# Mutating a nanobody against a YwqK family antitoxin

The starting design is a 121-residue nanobody (VHH) modelled against a YwqK family antitoxin from Winogradskyella, possibly one domain of that protein.

Target: MKKQLTLIVILLINLMVFGQSQDEKAPEGKIKDHKGYNDAGKLIAEGKIDEGYHKYGKWVYYHYSGVKSQEETYKNWVCVGERKRYFENGKLKEYLLYDDEGNLKECKRYYSNGQLRLESATDGQFDDWNPYFDGTVIMYHENGALMMVGQMEDKKCKGDWVYYNDDGTIKETVDKTGEYFYDD

Starting nanobody: QVQLQESGGGLVQAGGSLRLSCAASGRTDSIYESGWFRQAPGTEREFVAAIEWSYDVHYYADSVKGRFTISIDKAKNTVYLQMNSLKPEDTAVYYCAARFGYDREQRYDYWGQGTQVTVSS

Co-folded model of the target and the binder:
């Protein structure tokens, strides 16, 4: 009696799994190529969309020159993994790292000469308009010397922000609690 | 909150033209992308065209490419769909939709009430 019941349950589970293999029979056109153009007809964006018109998988964007301007990956309607933006000269401008749930983990921004300009690490915070900076924010001079270190909490500056001269000495310390930080 | 209102629908003979408008109000500075979708009776809603509000990038469904043009007047917070060389199969209710920012969720959350387009033979 137990052996026959176990066999029936295993058989039913297998039938349910095979009957649920609808992904083998996914409707034609469920995932489609999708391309965006400017007014001059030049290709500016390409990737795939699902049937609900959500970006799917890898997406690539171009400057008007045809040089890659941005690349990103979408999974479950959110950006995951690396998002990279590029200057017209092809050098990395911005690097963002998302986890598999779309939470921003890391932000780096660069000068057009390739030198690191800004970095911040954050833990699990969703993006809002410009909330990348929730934790320590570090900026560098174009020559690579430390320029500024500060803290962000709840999209606002917190506590003292320390600014440095090119020789590494402190230039000034400013309590910026409650102020907004904008990276221009 | 964004509110969308379509206008410009109507009856037109095959080969004719119509221009649809979608006026946006509310938090219009937060709109990343506007789109047009359509639905004929007994069918699923289908994508027609979209434009990113930076207006550098526009997208079209294959069935309308070359005949329809999407555009935006940001001063009026209005998105247009110019429909040329209309065919009977373009007959549908046309919906304007919008989605916000580069946020991580890529859904069209705001929809207009729809405007009827009827193309007669």
């Amino acid at each position: 009696m137990k052996k026959q019941l176990t066999l029936i349950v295993i058989l039913l589970i297998n039938l349910m799994v095979f009957g649920q293999s609808q992904d083998e029979k996914a409707p034609e056109g469920k995932i489609k190529d999708h391309k965006g153009y400017n007014d001059a007809g030049k290709l500016i964006a390409e990737g795939k969309i699902d049937e609900g018109y959500h970006k799917y998988g890898k997406w690539v964007y171009y400057h008007y020159s045809g040089v890659k301007s941005q690349e990103e990956t979408y999974k479950n309607w959110v950006c995951v993994g690396e998002r990279k933006r590029y200057f017209e000269n092809g050098k990395l401008k911005e690097y963002l790292l998302y986890d598999d749930e779309g939470n921003l983990k890391e932000c780096k921004r660069y000068y057009s000469n390739g030198q690191l300009r800004l970095e911040s690490a954050t833990d699990g915070q969703f993006d809002d308009w410009n909330p990348y900076f929730d934790g320590t924010v570090i900026m560098y001079h174009e020559n690579g010397a430390l320029m500024m270190v500060g803290q962000m909490e709840d999209k606002k500056c917190k506590g003292d922000w320390v600014y440095y001269n090119d020789d590494g000495t402190i230039k000034e310390t400013v309590d910026k609690t409650g102020e907004y930080f904008y990276d221009d | 909150q964004v509110q969308l209102q379509e206008s410009g629908g109507g009856l037109v003979q095959a080969g004719g033209s119509l221009r649809l408008s979608c006026a946006a109000s509310g938090r219009t500075d937060s709109i990343y992308e506007s789109g047009w979708f359509r639905q004929a009776p007994g069918t699923e809603r289908e994508f027609v065209a979209a434009i990113e509000w930076s207006y550098d990038v526009h997208y079209y469904a294959d069935s309308v490419k070359g005949r329809f043009t999407i555009s935006i007047d940001k001063a009026k917070n209005t998105v247009y769909l110019q429909m040329n060389s209309l065919k009977p199969e373009d007959t549908a209710v046309y919906y304007c939709a919008a989605r916000f920012g580069y946020d991580r969720e890529q859904r069209y959350d705001y929809w207009g009430q729809g405007t009827q387009v009827t193309v007669s033979s």

All structures and effects described here are computed, not measured. Numbering is sequential along each chain and follows no antibody scheme.

The binder's CDR2 lies along the target's H34–G36 strand and the loop after it. Its CDR3 reaches target W77, V78, G102 and N103, while its framework residues F37 and F47 rest on target Y53 and H34, respectively.

## D56A/Y59F

D56A/Y59F is a probable large impairment, leaving no reliable pose. In the starting design, binder D56 hydrogen-bonds to target Y64, and binder Y59 packs against target H34, K35, G36, A45 and W59. These CDR2 mutations remove a carboxylate and a hydroxyl together, so their effects cannot be separated.

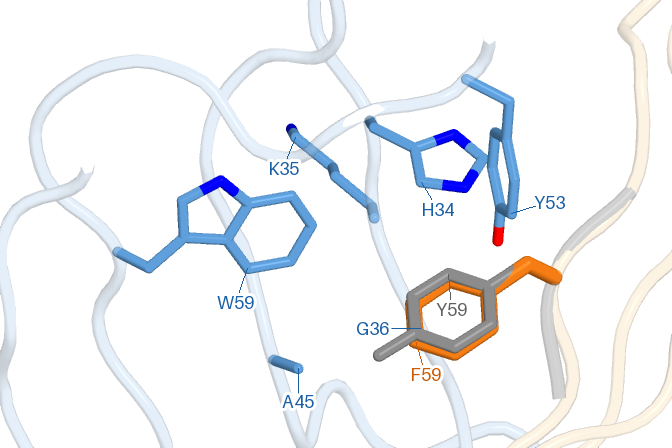
Y59F overlaid on the earlier pose near target H34, G36 and W59, with the old side chain gray, the new one orange and target residues blue. Each close-up shows one of several predicted models, with close polar atoms joined by dashes; the text counts only contacts that most of the models share.

## R107K

Judged against the running best, R107K has a far looser predicted hold and cannot be placed with confidence. Binder R107, in CDR3, only grazes target H54 and W77, and lysine keeps its charge. The contacts do not explain the loss.

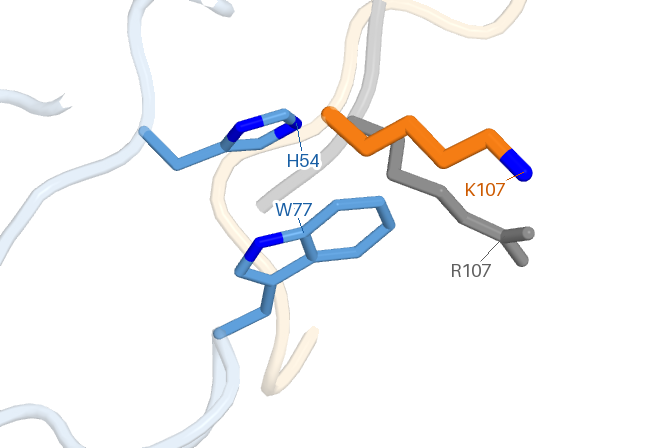
R107K overlaid on the earlier pose, beside target H54 and W77.

## G101R

G101R appears to boost predicted binding greatly and becomes the running best. The CDR3 glycine hardly reaches target W129. Arginine packs on that ring, forms a salt bridge with target D127 and makes a backbone hydrogen bond with D128. A long cationic side chain seems well suited to this acidic, aromatic loop, outweighing the lost packing of binder Q106 on target K55.

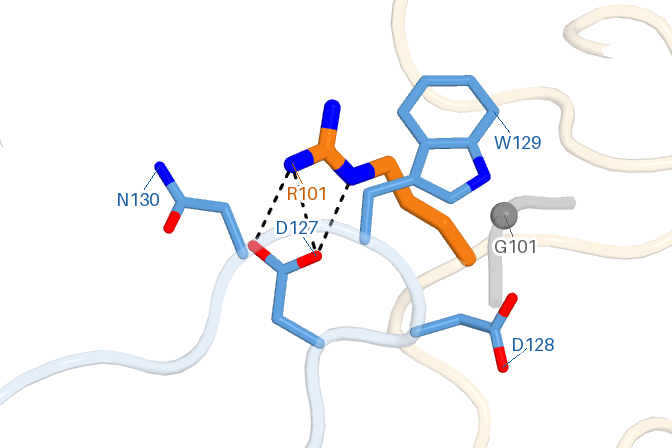
G101R with target D127, D128 and W129.

## H58E/R104T

Predicted affinity is far lower for H58E/R104T, which has no dependable pose. Binder H58 hydrogen-bonds to target Y37, N38 and D39, where glutamate may be repelled. Binder R104 packs on target V78, G102 and F126 and hydrogen-bonds to G102 and N103, a span threonine probably cannot cover. Either mutation could be responsible.

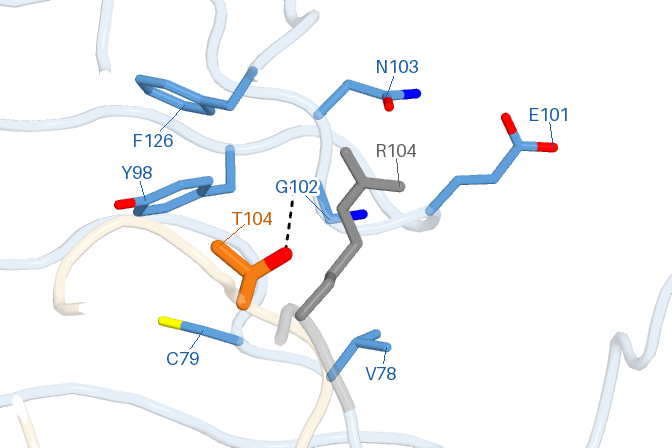
R104T near target V78, G102, N103 and F126.

## Y32N/H58R

Y32N/H58R is a probable improvement and joins G101R in the running best. In CDR1, binder Y32 packs on target W129, whereas asparagine hydrogen-bonds to both D128 and W129. Binder R58 keeps the backbone pairing with target Y37 and packs on D39, but loses histidine's other hydrogen bonds. Binder E52 also gains a salt bridge with target K55. Neither mutation can be credited alone.

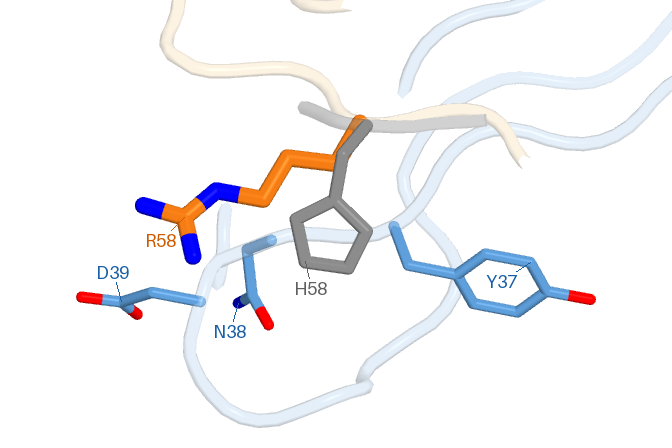
H58R beside target Y37, N38 and D39.

## D29M/E105F

The modelled hold of D29M/E105F is neither firmer nor looser than that of the running best, which stays in place. Binder position 29 skims target W129 with either residue. In CDR3, F105 trades glutamate's salt bridge with target K25 for packing on W77 and V78, while binder N32 loses its hydrogen bond to target W129. Gains and losses may cancel.

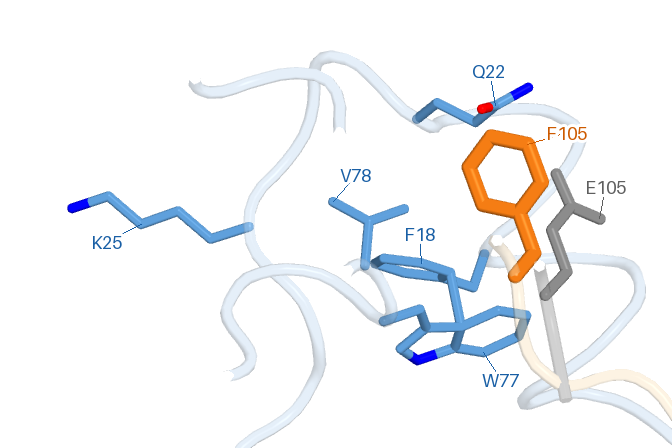
E105F among target K25, W77 and V78.

## E33Y/R58N

E33Y/R58N appears to compromise predicted binding severely, and no credible pose emerges. Binder E33, in CDR1, lightly brushes target Y53, while binder R58 sits against target Y37 and D39. Tyrosine may crowd the first site, or asparagine may fit the second poorly.

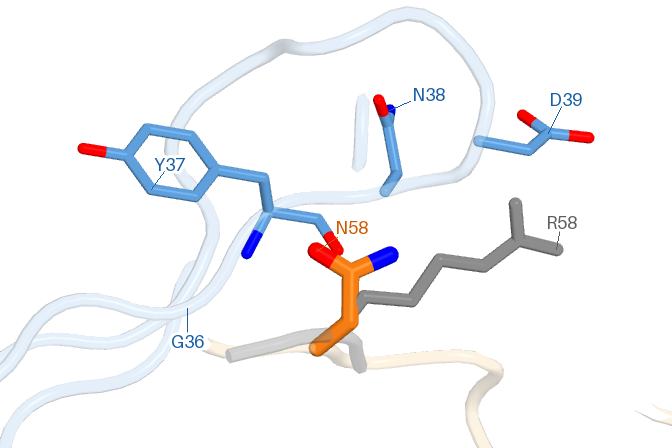
R58N overlaid on the earlier pose, along target G36 to D39.

## Y59D

Y59D has far lower expected affinity than the running best and no trustworthy pose. The binder's tyrosine covers target H34, K35, G36, A45 and W59. Aspartate probably leaves much of that surface bare while placing a charge where a ring packed.

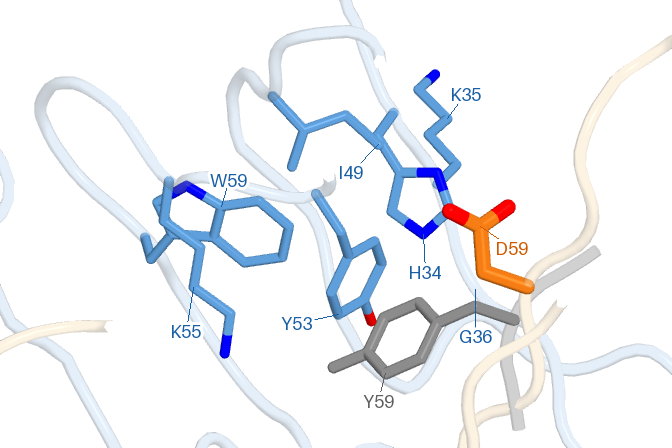
Y59D near target H34, K35, G36 and W59.

## Y59M

Y59M is a probable large impairment, again without a reliable pose. Methionine is hydrophobic, but lacks the flat ring that lies on the target's H34–G36 strand and W59. Together with Y59D, this suggests that tyrosine's shape matters and hydrophobicity alone is insufficient.

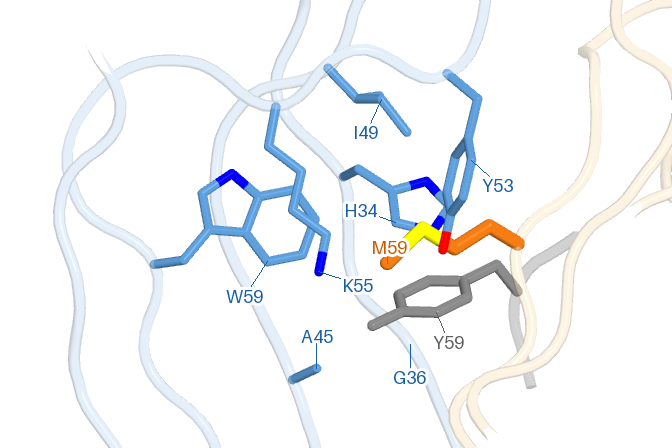
Y59M near target H34, G36, A45 and W59.

## V57Y

Against the running best, V57Y has a far looser predicted hold. Binder V57, in CDR2, packs on target G36 and I44. Tyrosine also reaches A45 and W59 and hydrogen-bonds to H34, but the pose shifts and binder N32 loses its hydrogen bonds to target D128 and W129. The ring may be too bulky for the original seating.

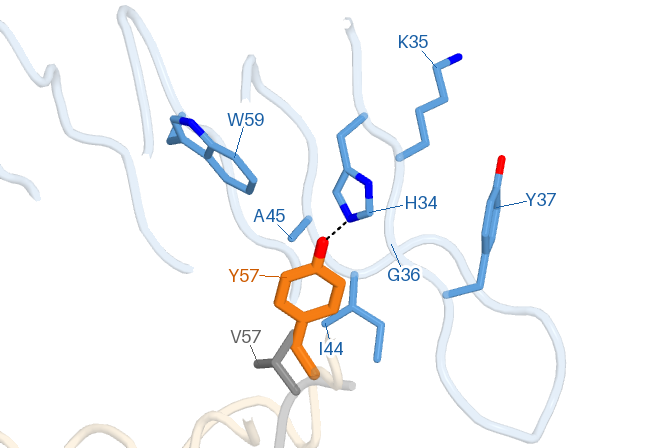
V57Y with target H34, G36, I44, A45 and W59.

## R101K/E105R

R101K/E105R appears to compromise predicted binding. Binder K101 retains none of arginine's steady contacts with target D127–W129, and binder N32 loses its hydrogen bonds there. Binder R105 gives up the salt bridge with target K25 and only grazes the area around W77. The lost loop contacts are a plausible cause, though neither mutation is isolated.

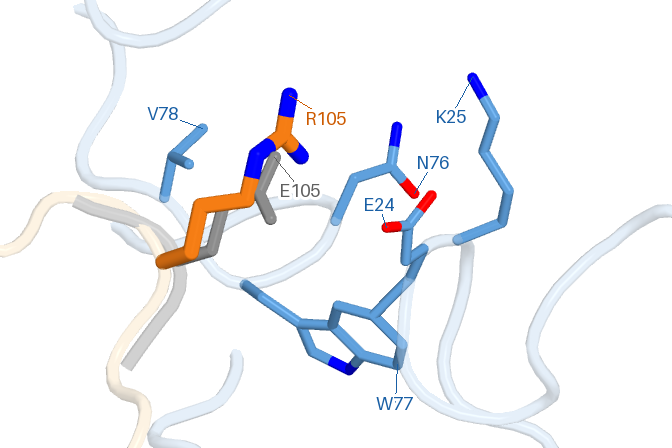
E105R near target K25, W77 and V78.

## D56V/R58L/R104T/Q106E

Computed affinity is far lower for D56V/R58L/R104T/Q106E, which cannot be confidently placed. In CDR2, it removes binder D56's like-charge approach to target D39 and shortens the side chain at 58. In CDR3, it replaces R104 and puts a charge at Q106, which hydrogen-bonds to the backbone of target K55 and W77. The loss cannot be assigned to one site.

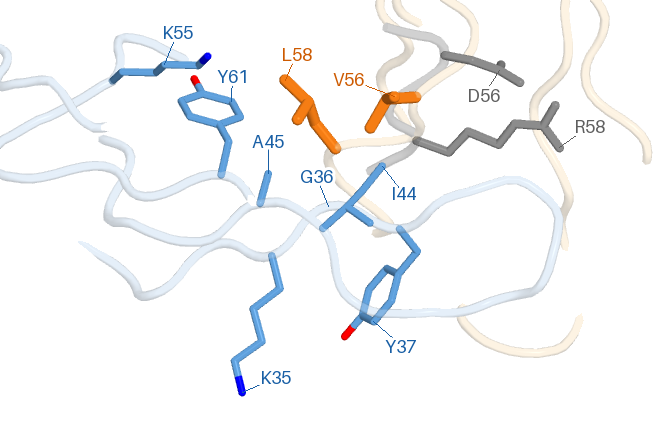
D56V and R58L overlaid on the earlier pose, near target G36, Y37 and I44.

## D56E

D56E is a probable wash and is not kept. Binder D56 sits near the like-charged target D39, whereas glutamate only skims Y37 and N38. Binder S54 also stops packing on target W129. Any relief of repulsion seems to bring no net benefit.

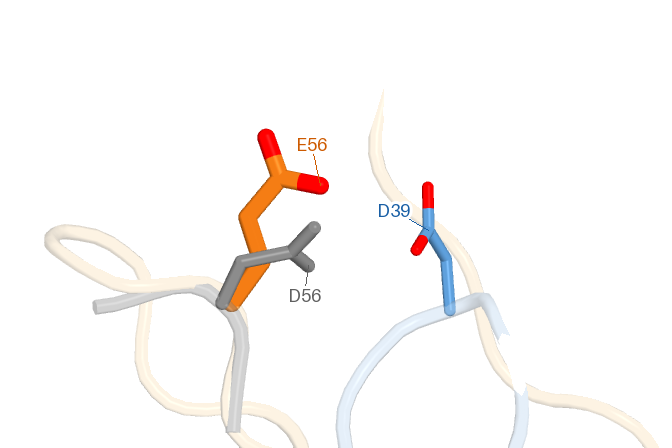
D56E with target D39.

## A50R/S54D/Y59M/E105R

The modelled hold of A50R/S54D/Y59M/E105R is far looser than that of the running best. In a shifted pose, binder R50 hydrogen-bonds to the backbone of target Y53, where alanine packed, and binder D54 loses serine's contact with target W129. Binder M59 moves to target H34, I49 and Y53, and binder R105 exchanges the K25 salt bridge for packing on target D23. Y59M is harmful alone and probably contributes.

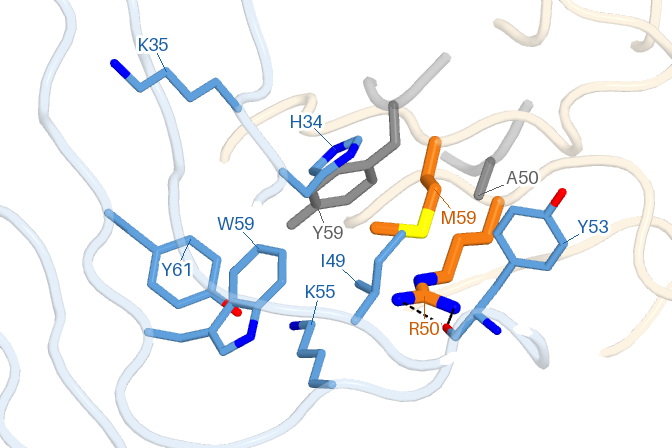
Y59M and A50R near target H34, I49, Y53 and W59.

## S54P/Y55H/R58L/E105R

S54P/Y55H/R58L/E105R appears to boost predicted binding and becomes the running best. Binder P54 still packs on target W129, and binder L58 preserves the contacts with target Y37 and D39. Binder H55 remains peripheral, and R105 loses the salt bridge with target K25.

Binder W53 gains packing and a backbone hydrogen bond with target W129, as N32 loses its bond to that residue, and binder Q106 pairs with the backbone of target W77. Proline may stiffen CDR2 favorably, but no mutation is isolated.

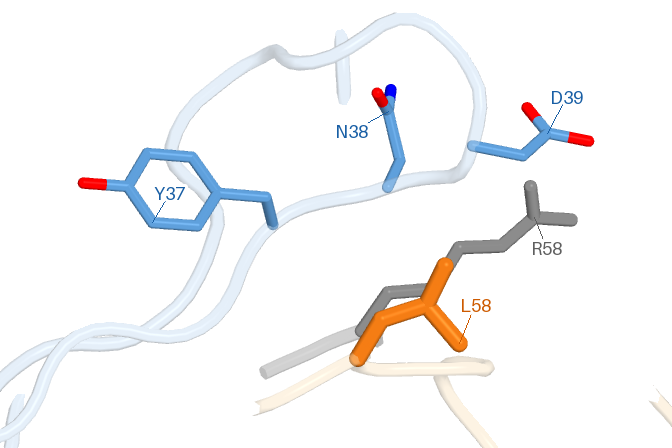
R58L beside target Y37, N38 and D39.

## R101K/R104T

R101K/R104T has lower predicted affinity than the running best and is not kept. Binder K101 again makes no steady contact, suggesting that positive charge alone cannot replace arginine. Binder T104 leaves target V78, N103 and F126 and pairs with the backbone of target C79. The pose shifts, and binder F37 comes off target Y53.

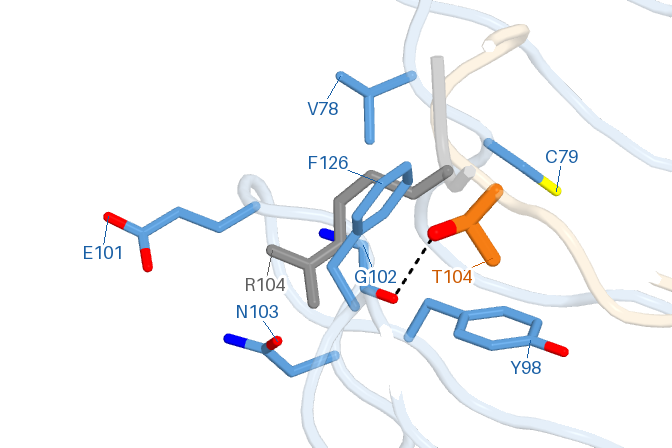
R104T among target V78, C79, G102, N103 and F126.

## The final design

The best design carries Y32N/S54P/Y55H/H58L/G101R/E105R. It has a confidently modelled interface and is predicted to bind far better than the start.

Final nanobody: QVQLQESGGGLVQAGGSLRLSCAASGRTDSINESGWFRQAPGTEREFVAAIEWPHDVLYYADSVKGRFTISIDKAKNTVYLQMNSLKPEDTAVYYCAARFRYDRRQRYDYWGQGTQVTVSS

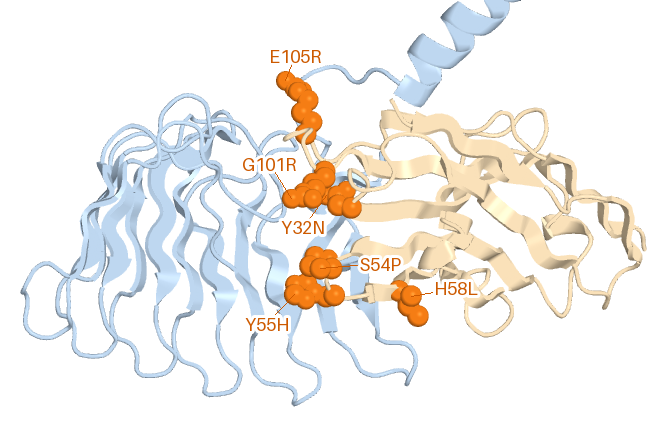
The final complex, with the target pale blue, the binder pale orange and side chains that differ from the start as orange spheres.

## What the target wants from a binder

At the target's D127–W129 loop, the predictions favor arginine at binder position 101, the only gain traced to a single mutation. Binder N32, W53, P54 and Y102 add contacts around this loop.

Along the target's H34–G36 strand, they favor tyrosine at binder 59 and compact valine at 57. Binder 58 pairs with target Y37 through its backbone, and histidine, arginine and leucine can each serve there.

Elsewhere, the favored design keeps binder R104 against target V78, G102, N103 and F126, binder Q106 paired with target W77, and binder E52 bridged to target K55. Its aromatic F37, F47 and Y108 pack on target Y53. Binder 105 seems tolerant, and its salt bridge dispensable.

The predictions disfavor aspartate or methionine at binder 59, tyrosine at 57 and lysine at 107, despite the light contact of R107. Lysine at 101 and threonine at 104 also accompany losses wherever they appear, although neither is tested alone.